# Substitutions in a minibinder against a Paenibacillus Holliday junction resolvase

The starting design was a helical minibinder of 82 residues, modelled against a Holliday junction resolvase from Paenibacillus.

Target: MIKFTVYGAPVAQGRPRATTATGFVKMYDPAKSKHYKDYVRLASREYAPPHPLQGALGLEVIAYRPLTSVIRKSLKKAAAAEKGEILPLTKPDADNYLKGITDALTNIMWVDDSQVVEATVKKRYSAKPRIEISIWEVSA

Starting design: MKSILDLLYFLLEIFEKRRGSKIEEPIVEEAIKQGFDPKSIRKFLNFLIANLEEKKDYESEVSVDDAIEYIEELIEELEENQ

A model of the two together, with the target as the first chain:
Amino acid sequence: MIKFTVYGAPVAQGRPRATTATGFVKMYDPAKSKHYKDYVRLASREYAPPHPLQGALGLEVIAYRPLTSVIRKSLKKAAAAEKGEILPLTKPDADNYLKGITDALTNIMWVDDSQVVEATVKKRYSAKPRIEISIWEVSA
Amino acid sequence: MKSILDLLYFLLEIFEKRRGSKIEEPIVEEAIKQGFDPKSIRKFLNFLIANLEEKKDYESEVSVDDAIEYIEELIEELEENQ
Repeated sequence: MIKFTVYGAPVAQGRPRATTATGFVKMYDPAKSKHYKDYVRLASREYAPPHPLQGALGLEVIAYRPLTSVIRKSLKKAAAAEKGEILPLTKPDADNYLKGITDALTNIMWVDDSQVVEATVKKRYSAKPRIEISIWEVSA
Repeated sequence: MKSILDLLYFLLEIFEKRRGSKIEEPIVEEAIKQGFDPKSIRKFLNFLIANLEEKKDYESEVSVDDAIEYIEELIEELEENQ
């Protein structure tokens, strides 16, 4: 099992954008989403196996968003949020966090994202914004 | 190989000498001397700047003091959970 944490406010996979600034339609990944994935890649390398894993894998991703100002200013709400009793019901969607992390870890933890045969993603609040990542082998 | 914590301490040391300034292009020569890949430094700085720019409501650039504060928070979190 590989388990590690990437500290900092999580950034979900952004939607590709089209631009006509040069008179042509151009598709691109938003800069913030790209920079976050580069950071995840950088932080994950010290936990990577010597060679990317080859078999069927499970993945869990828990995205801990920063507390909102309303939650942070109330000790009661902050404690409830830390316990998972106040949950983030706003965008970004949980699947976009999973998509961004799966993209970032390809060619580091595994060869191809098709190897991930089971996946769980959760979004939460925390006073310590971070992403927690767990990777395991699925036994045959 | 250098850890994310090693990188954070390296940047903290450099930025402490530059308080009151704006963040500039990567510190290439010093990074190489300390055994860091300059591309990794640049990637972390891109993340850091993007994160800090979201917190500013104006078109002002991110300062070295802003970077120091954020890096110190990351170091504290990493060391607290080790």

The binder's helix 3 lay against a helical stretch of the target, with F47 on the target's H35, Y36 and Y39, and E54 paired with its K32. The binder's N-terminal end rested on the target's Y39, L42, R45 and E46. Helix 4 gathered around the target's strand residue Y7 and reached its loop residue K128.

All structures were computed rather than measured, as was every verdict on whether binding rose, fell or held. Each round altered the template, meaning the best design so far.

## Round 1

The first variant combined K to R at position 43, E to S at 54 and E to K at 77. These sites had touched the target's D38, K32 and Y7, respectively. The set was predicted to be very harmful, and no reliable binding pose emerged. Losing the salt bridge to K32 and adding positive charge near the target's K128 may both have contributed.

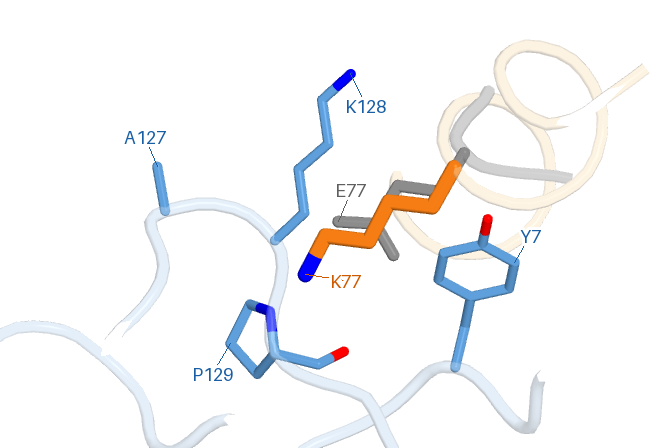
E to K at position 77, overlaid on the template's pose near the target's Y7 and K128, with the old side chain gray, the new one orange and target residues blue. The close-ups each come from a single predicted structure, whose polar contacts are dashed; only those that persist from model to model count as bonds in the text.

## Round 2

Helix 4 received Y to F at position 70, E to Y at 80 and N to V at 81. Y70 had grazed the target's G8 and A9, E80 had paired with its K128, and N81 had hydrogen-bonded to its Y7. The prediction was that these were severely harmful, leaving the complex unresolved. Tyrosine cannot keep the salt bridge, nor valine a side-chain hydrogen bond, though neither loss was tested alone.

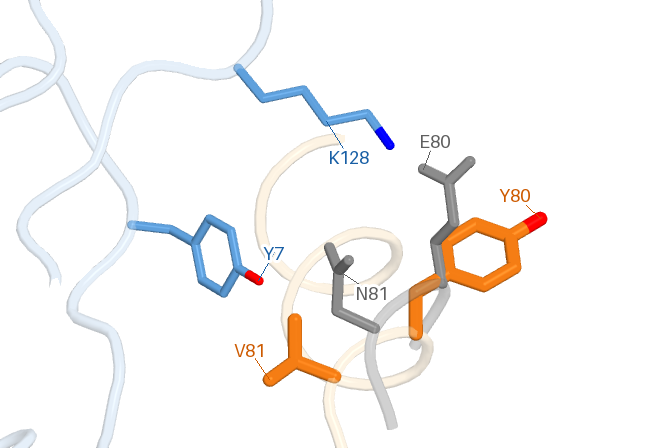
N to V at position 81 and E to Y at 80, with the target's Y7 and K128.

## Round 3

A single substitution, L to Y at position 74, replaced a helix 4 leucine that packed against the target's Y7. It was predicted to be highly harmful, and the binder could no longer be placed with confidence. A rigid ring with a polar tip was probably too much for a space that leucine fitted.

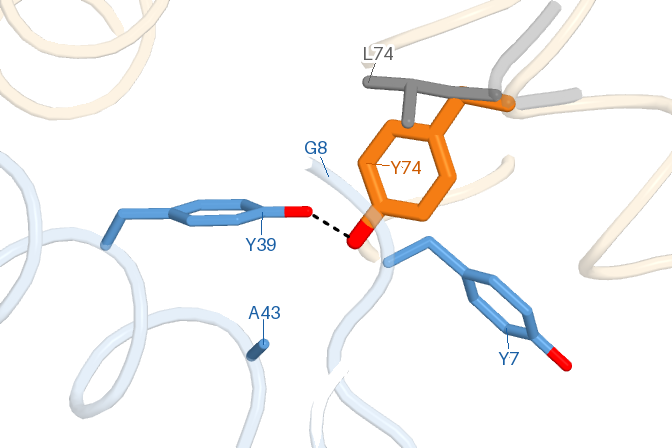
L to Y at position 74, among the target's Y7, G8, Y39 and A43.

## Round 4

Next came K to R at position 43, F to V at 47 and L to S at 78. K43 had lain against the target's D38, F47 against its aromatic H35, Y36 and Y39, and L78 against its Y7. Together they were predicted to be very harmful, with no dependable pose. Shrinking both hydrophobic side chains plausibly removed much of the buried surface.

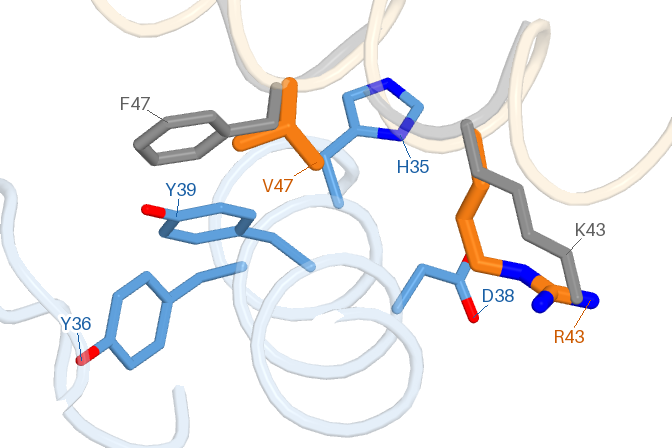
F to V at position 47 and K to R at 43, overlaid on the template's pose by the target's H35, Y36, D38 and Y39.

## Round 5

Helix 3 took S to K at position 40, F to K at 44 and N to V at 46. The serine had brushed the target's L42, the phenylalanine had packed on its Y39, and the asparagine on its H35. A strongly harmful effect was predicted, and the binder's placement became uncertain. Lysines may be unwelcome on this partly hydrophobic patch, close to the target's positive R45.

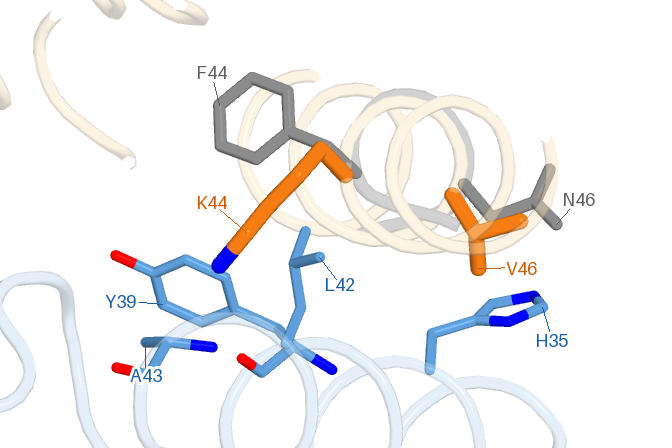
F to K at position 44 and N to V at 46, overlaid on the template's pose near the target's H35, Y39 and L42.

## Round 6

This variant carried I to L at position 4, F to H at 44 and E to Q at 77. I4, in helix 1, had packed on the target's Y39 and L42 and made a backbone hydrogen bond with its E46. F44 had also touched Y39, and E77 the target's Y7. The combination was predicted to be very harmful and gave no credible complex. Histidine may have been too polar a partner for Y39, but its share could not be separated.

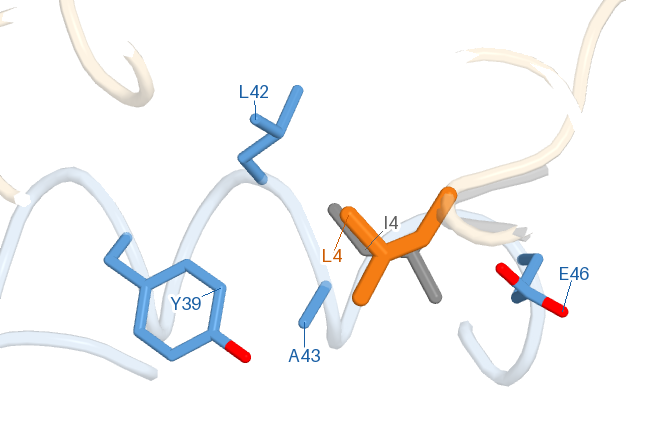
I to L at position 4, overlaid on the template's pose beside the target's Y39, L42, A43 and E46.

## Round 7

E to Y at position 54 replaced the helix 3 glutamate that packed against the target's K32 and formed a salt bridge with it. Even alone, this was predicted to be severely harmful, with no trustworthy pose. The charge pair was probably an important anchor that a neutral ring could not replace.

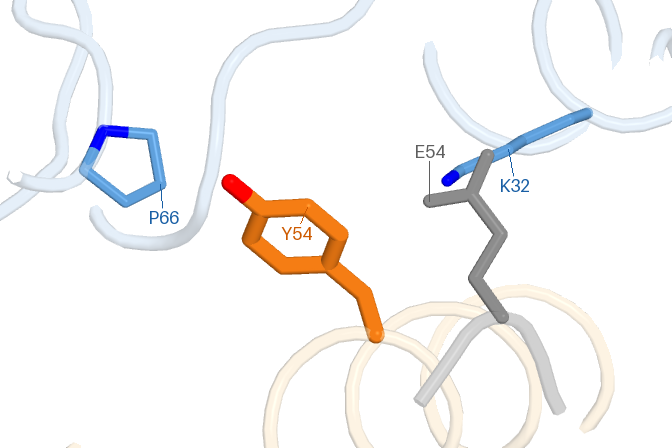
E to Y at position 54, with the target's K32 and P66.

## Round 8

In the N-terminal loop, S to N at position 3 changed a residue that only skimmed the target's E46. The substitution was predicted to be very harmful, and no convincing pose remained. So faint a contact does not explain so large an effect.

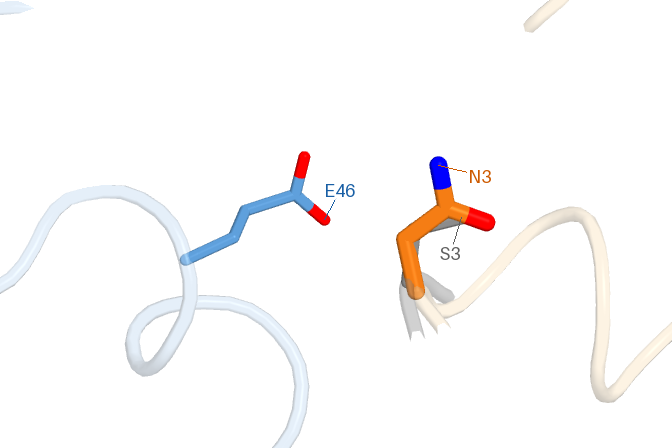
S to N at position 3, next to the target's E46.

## Round 9

N to Q at position 51 lengthened a helix 3 side chain that had hardly reached the target's loop residue A9. This was predicted to be greatly helpful, and the variant became the template. Q51 packed on A9 and hydrogen-bonded to its backbone, while the binder's F47 lost contact with the target's H35. The extra methylene apparently brought the amide within reach of the loop.

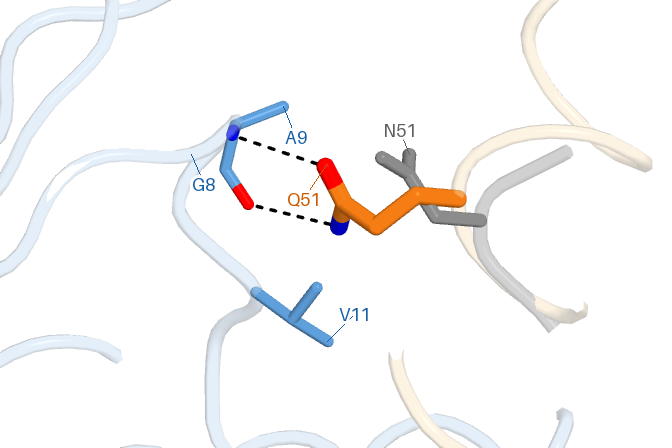
N to Q at position 51, beside the target's G8, A9 and V11.

## Round 10

The new template received K to L at position 2, I to L at 4 and K to R at 17. Neither lysine had a persistent target contact, whereas I4 sat by the target's Y39, L42 and E46. The trio was predicted to be very harmful. L2 grazed the target's R45, R17 stayed clear of the target, and the binder's S40 gained a hydrogen bond to R45. L4 packed on the target's Y39 and A43, giving up L42 and the backbone bond to E46. These modest shifts did not clearly account for the drop.

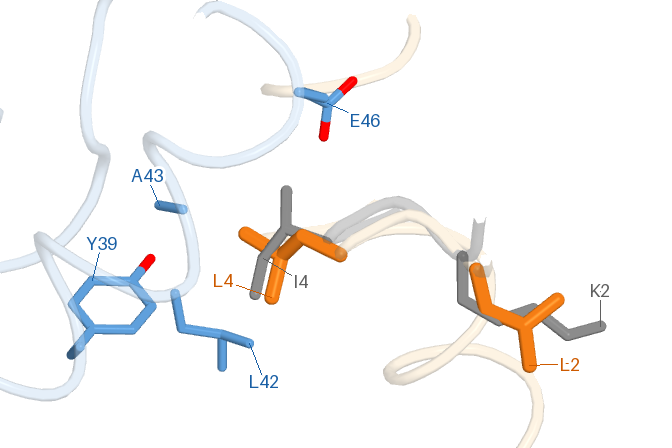
I to L at position 4 and K to L at 2, with the target's Y39, L42, A43 and E46.

## Round 11

I to L at position 4 was then tried alone, at the same site by the target's Y39, L42 and E46. It was predicted to be harmless but brought no gain, so the template kept isoleucine. Leucine again settled on the target's Y39 and A43, and the binder's N81 lost its hydrogen bond to the target's Y7. The damage in round 10 therefore probably involved position 2 or 17, alone or in combination.

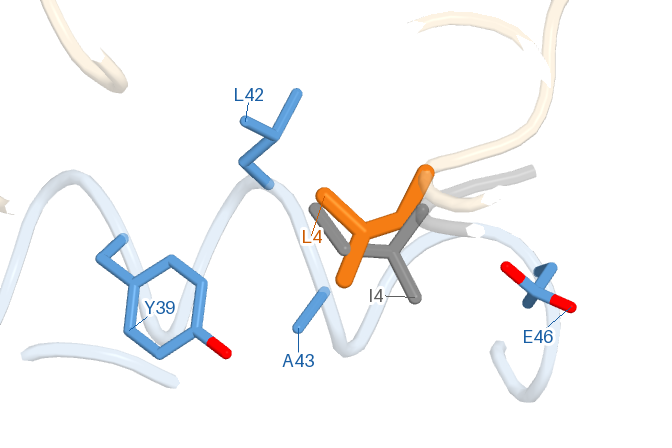
I to L at position 4 on its own, among the target's Y39, L42, A43 and E46.

## Round 12

A to M at position 50 enlarged a helix 3 residue that had only brushed the target's H35. Predicted binding scarcely moved, making this a harmless substitution that was not adopted. Methionine reached the target's V11, K32, H35 and Y36, while the binder's K43 came close to the target's R45. Repulsion between those like charges may have offset the added packing.

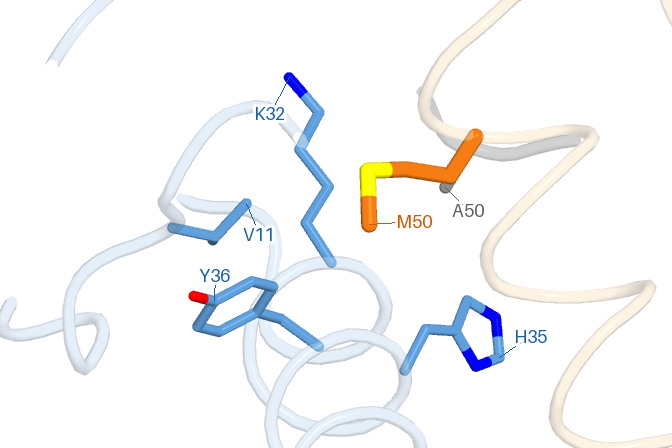
A to M at position 50, with the target's V11, K32, H35 and Y36.

## Round 13

This round joined E to K at position 54, Y to T at 70 and L to I at 74. E54 had paired with the target's K32, Y70 had skimmed its G8 and A9, and L74 had packed on its Y7. The result was predicted to be highly harmful, without a reliable pose. Charge reversal opposite K32 was a likely contributor, consistent with round 7, although the helix 4 substitutions may also have mattered.

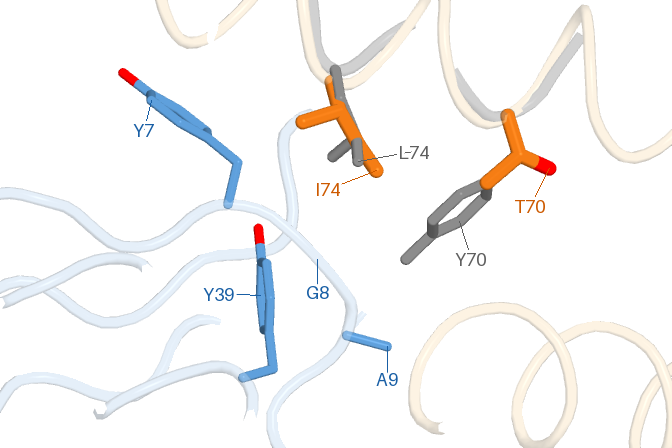
L to I at position 74 and Y to T at 70, overlaid on the template's pose near the target's Y7, G8 and A9.

## Round 14

S to M at position 40 replaced the small helix 3 residue at the edge of the target's L42. It was predicted to be harmful. Methionine did pack on L42, but the binder's I4 lost its contact with the target's Y39 and its backbone bond to E46. The new packing seems to have come at the expense of the neighbouring N-terminal contacts.

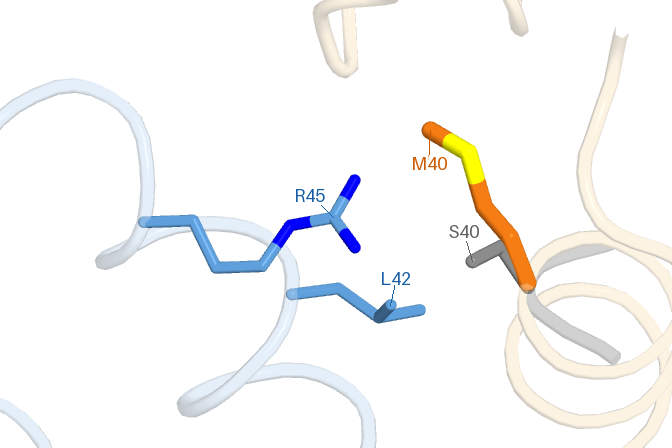
S to M at position 40, near the target's L42 and R45.

## Round 15

The substitutions here were F to L at position 44, F to M at 47 and E to W at 77. The phenylalanines had covered the target's Y39, with F47 also on its Y36, and E77 had touched its Y7. A very harmful outcome was predicted, and the pose was left in doubt. Hydrophobicity without the rings may not suffice against these tyrosines, though the bulky tryptophan could equally have been responsible.

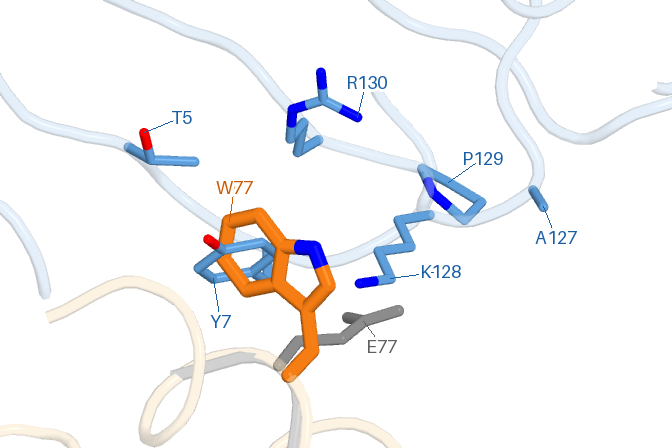
E to W at position 77, overlaid on the template's pose by the target's Y7, K128 and P129.

## Round 16

S to E at position 40 was combined with A to M at 50 and E to H at 77. The old residues had touched the target's L42 and H35 lightly and packed on its Y7, respectively. The set was predicted to be helpful and was carried forward whole as the template.

E40 packed on the target's L42 and formed a salt bridge with its R45. M50 lay against the target's V11, K32 and Y36, and H77 against its Y7 and K128. Glutamate offers the charge complement that methionine lacked at position 40, which may explain the difference from round 14. Since M50 alone had been neutral, the gain probably needed E40, H77 or both.

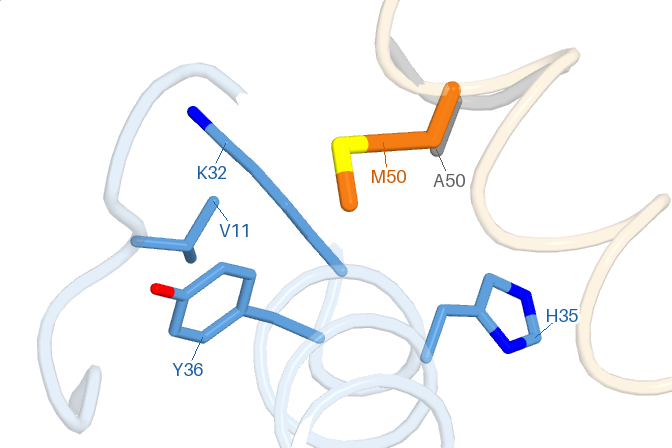
A to M at position 50, surrounded by the target's V11, K32, H35 and Y36.

## Round 17

L to I at position 78 altered the branching of a helix 4 side chain packed on the target's Y7. This was predicted to be harmless, with no real advantage, and leucine stayed. Isoleucine kept the same contact, suggesting that either shape supplies enough hydrophobic surface.

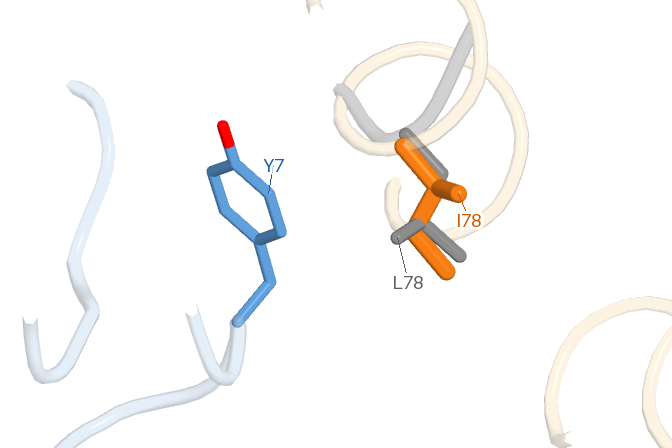
L to I at position 78, against the target's Y7.

## Round 18

I to L at position 4 came with F to W at 44 and D to Q at 65. In this template I4 touched the target's L42, A43 and E46, F44 packed on its Y39, and D65 had no lasting target contact. The variant was predicted to be severely harmful and could not be confidently placed. Leucine had been tolerated in an earlier template, so crowding by tryptophan was a reasonable suspect, though position 65 was not cleared.

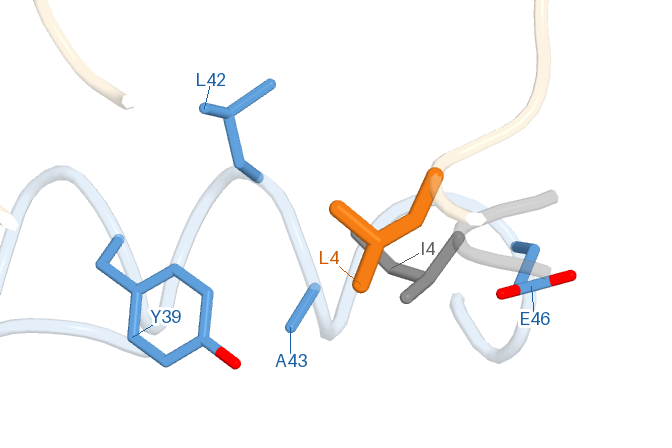
I to L at position 4, beside the target's Y39, L42, A43 and E46.

## The final design and what the target wants

The best design overall came from round 16 and carried N to Q at position 51, S to E at 40, A to M at 50 and E to H at 77. It had a confidently modelled interface and was predicted to bind far better than the start.

Final design: MKSILDLLYFLLEIFEKRRGSKIEEPIVEEAIKQGFDPKEIRKFLNFLIMQLEEKKDYESEVSVDDAIEYIEELIEHLEENQ

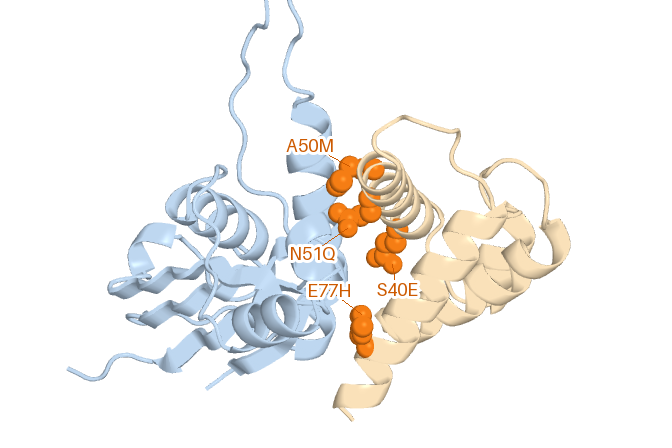
The whole final complex, with the target pale blue, the binder pale orange and side chains that differ from the start as orange spheres.

The predictions favored a hydrophobic core edged with well-placed polar groups. The clearest gain came from glutamine at binder position 51, long enough to reach the backbone of the target's A9. Glutamates at 54, 40 and 80 matched the target's K32, R45 and K128, with the firmest evidence for 54. Phenylalanines at 44 and 47 covered the target's Y39 and Y36, and every variant replacing either fared poorly, although each carried other substitutions too.

Around the target's Y7, the models favored leucine at binder position 74 and accepted leucine or isoleucine at 78, alongside a hydrogen bond from N81. Position 4 also took either aliphatic residue. Methionine at 50 and histidine at 77 added packing, without a demonstrated benefit of their own.

The predictions argued against tyrosine at binder positions 54 and 74, methionine at 40 and asparagine at 3, and more tentatively against positive charges facing the target's lysines and R45. Extra packing alone did not improve predicted binding at 40 or 50; both improving rounds also added a hydrogen bond or salt bridge.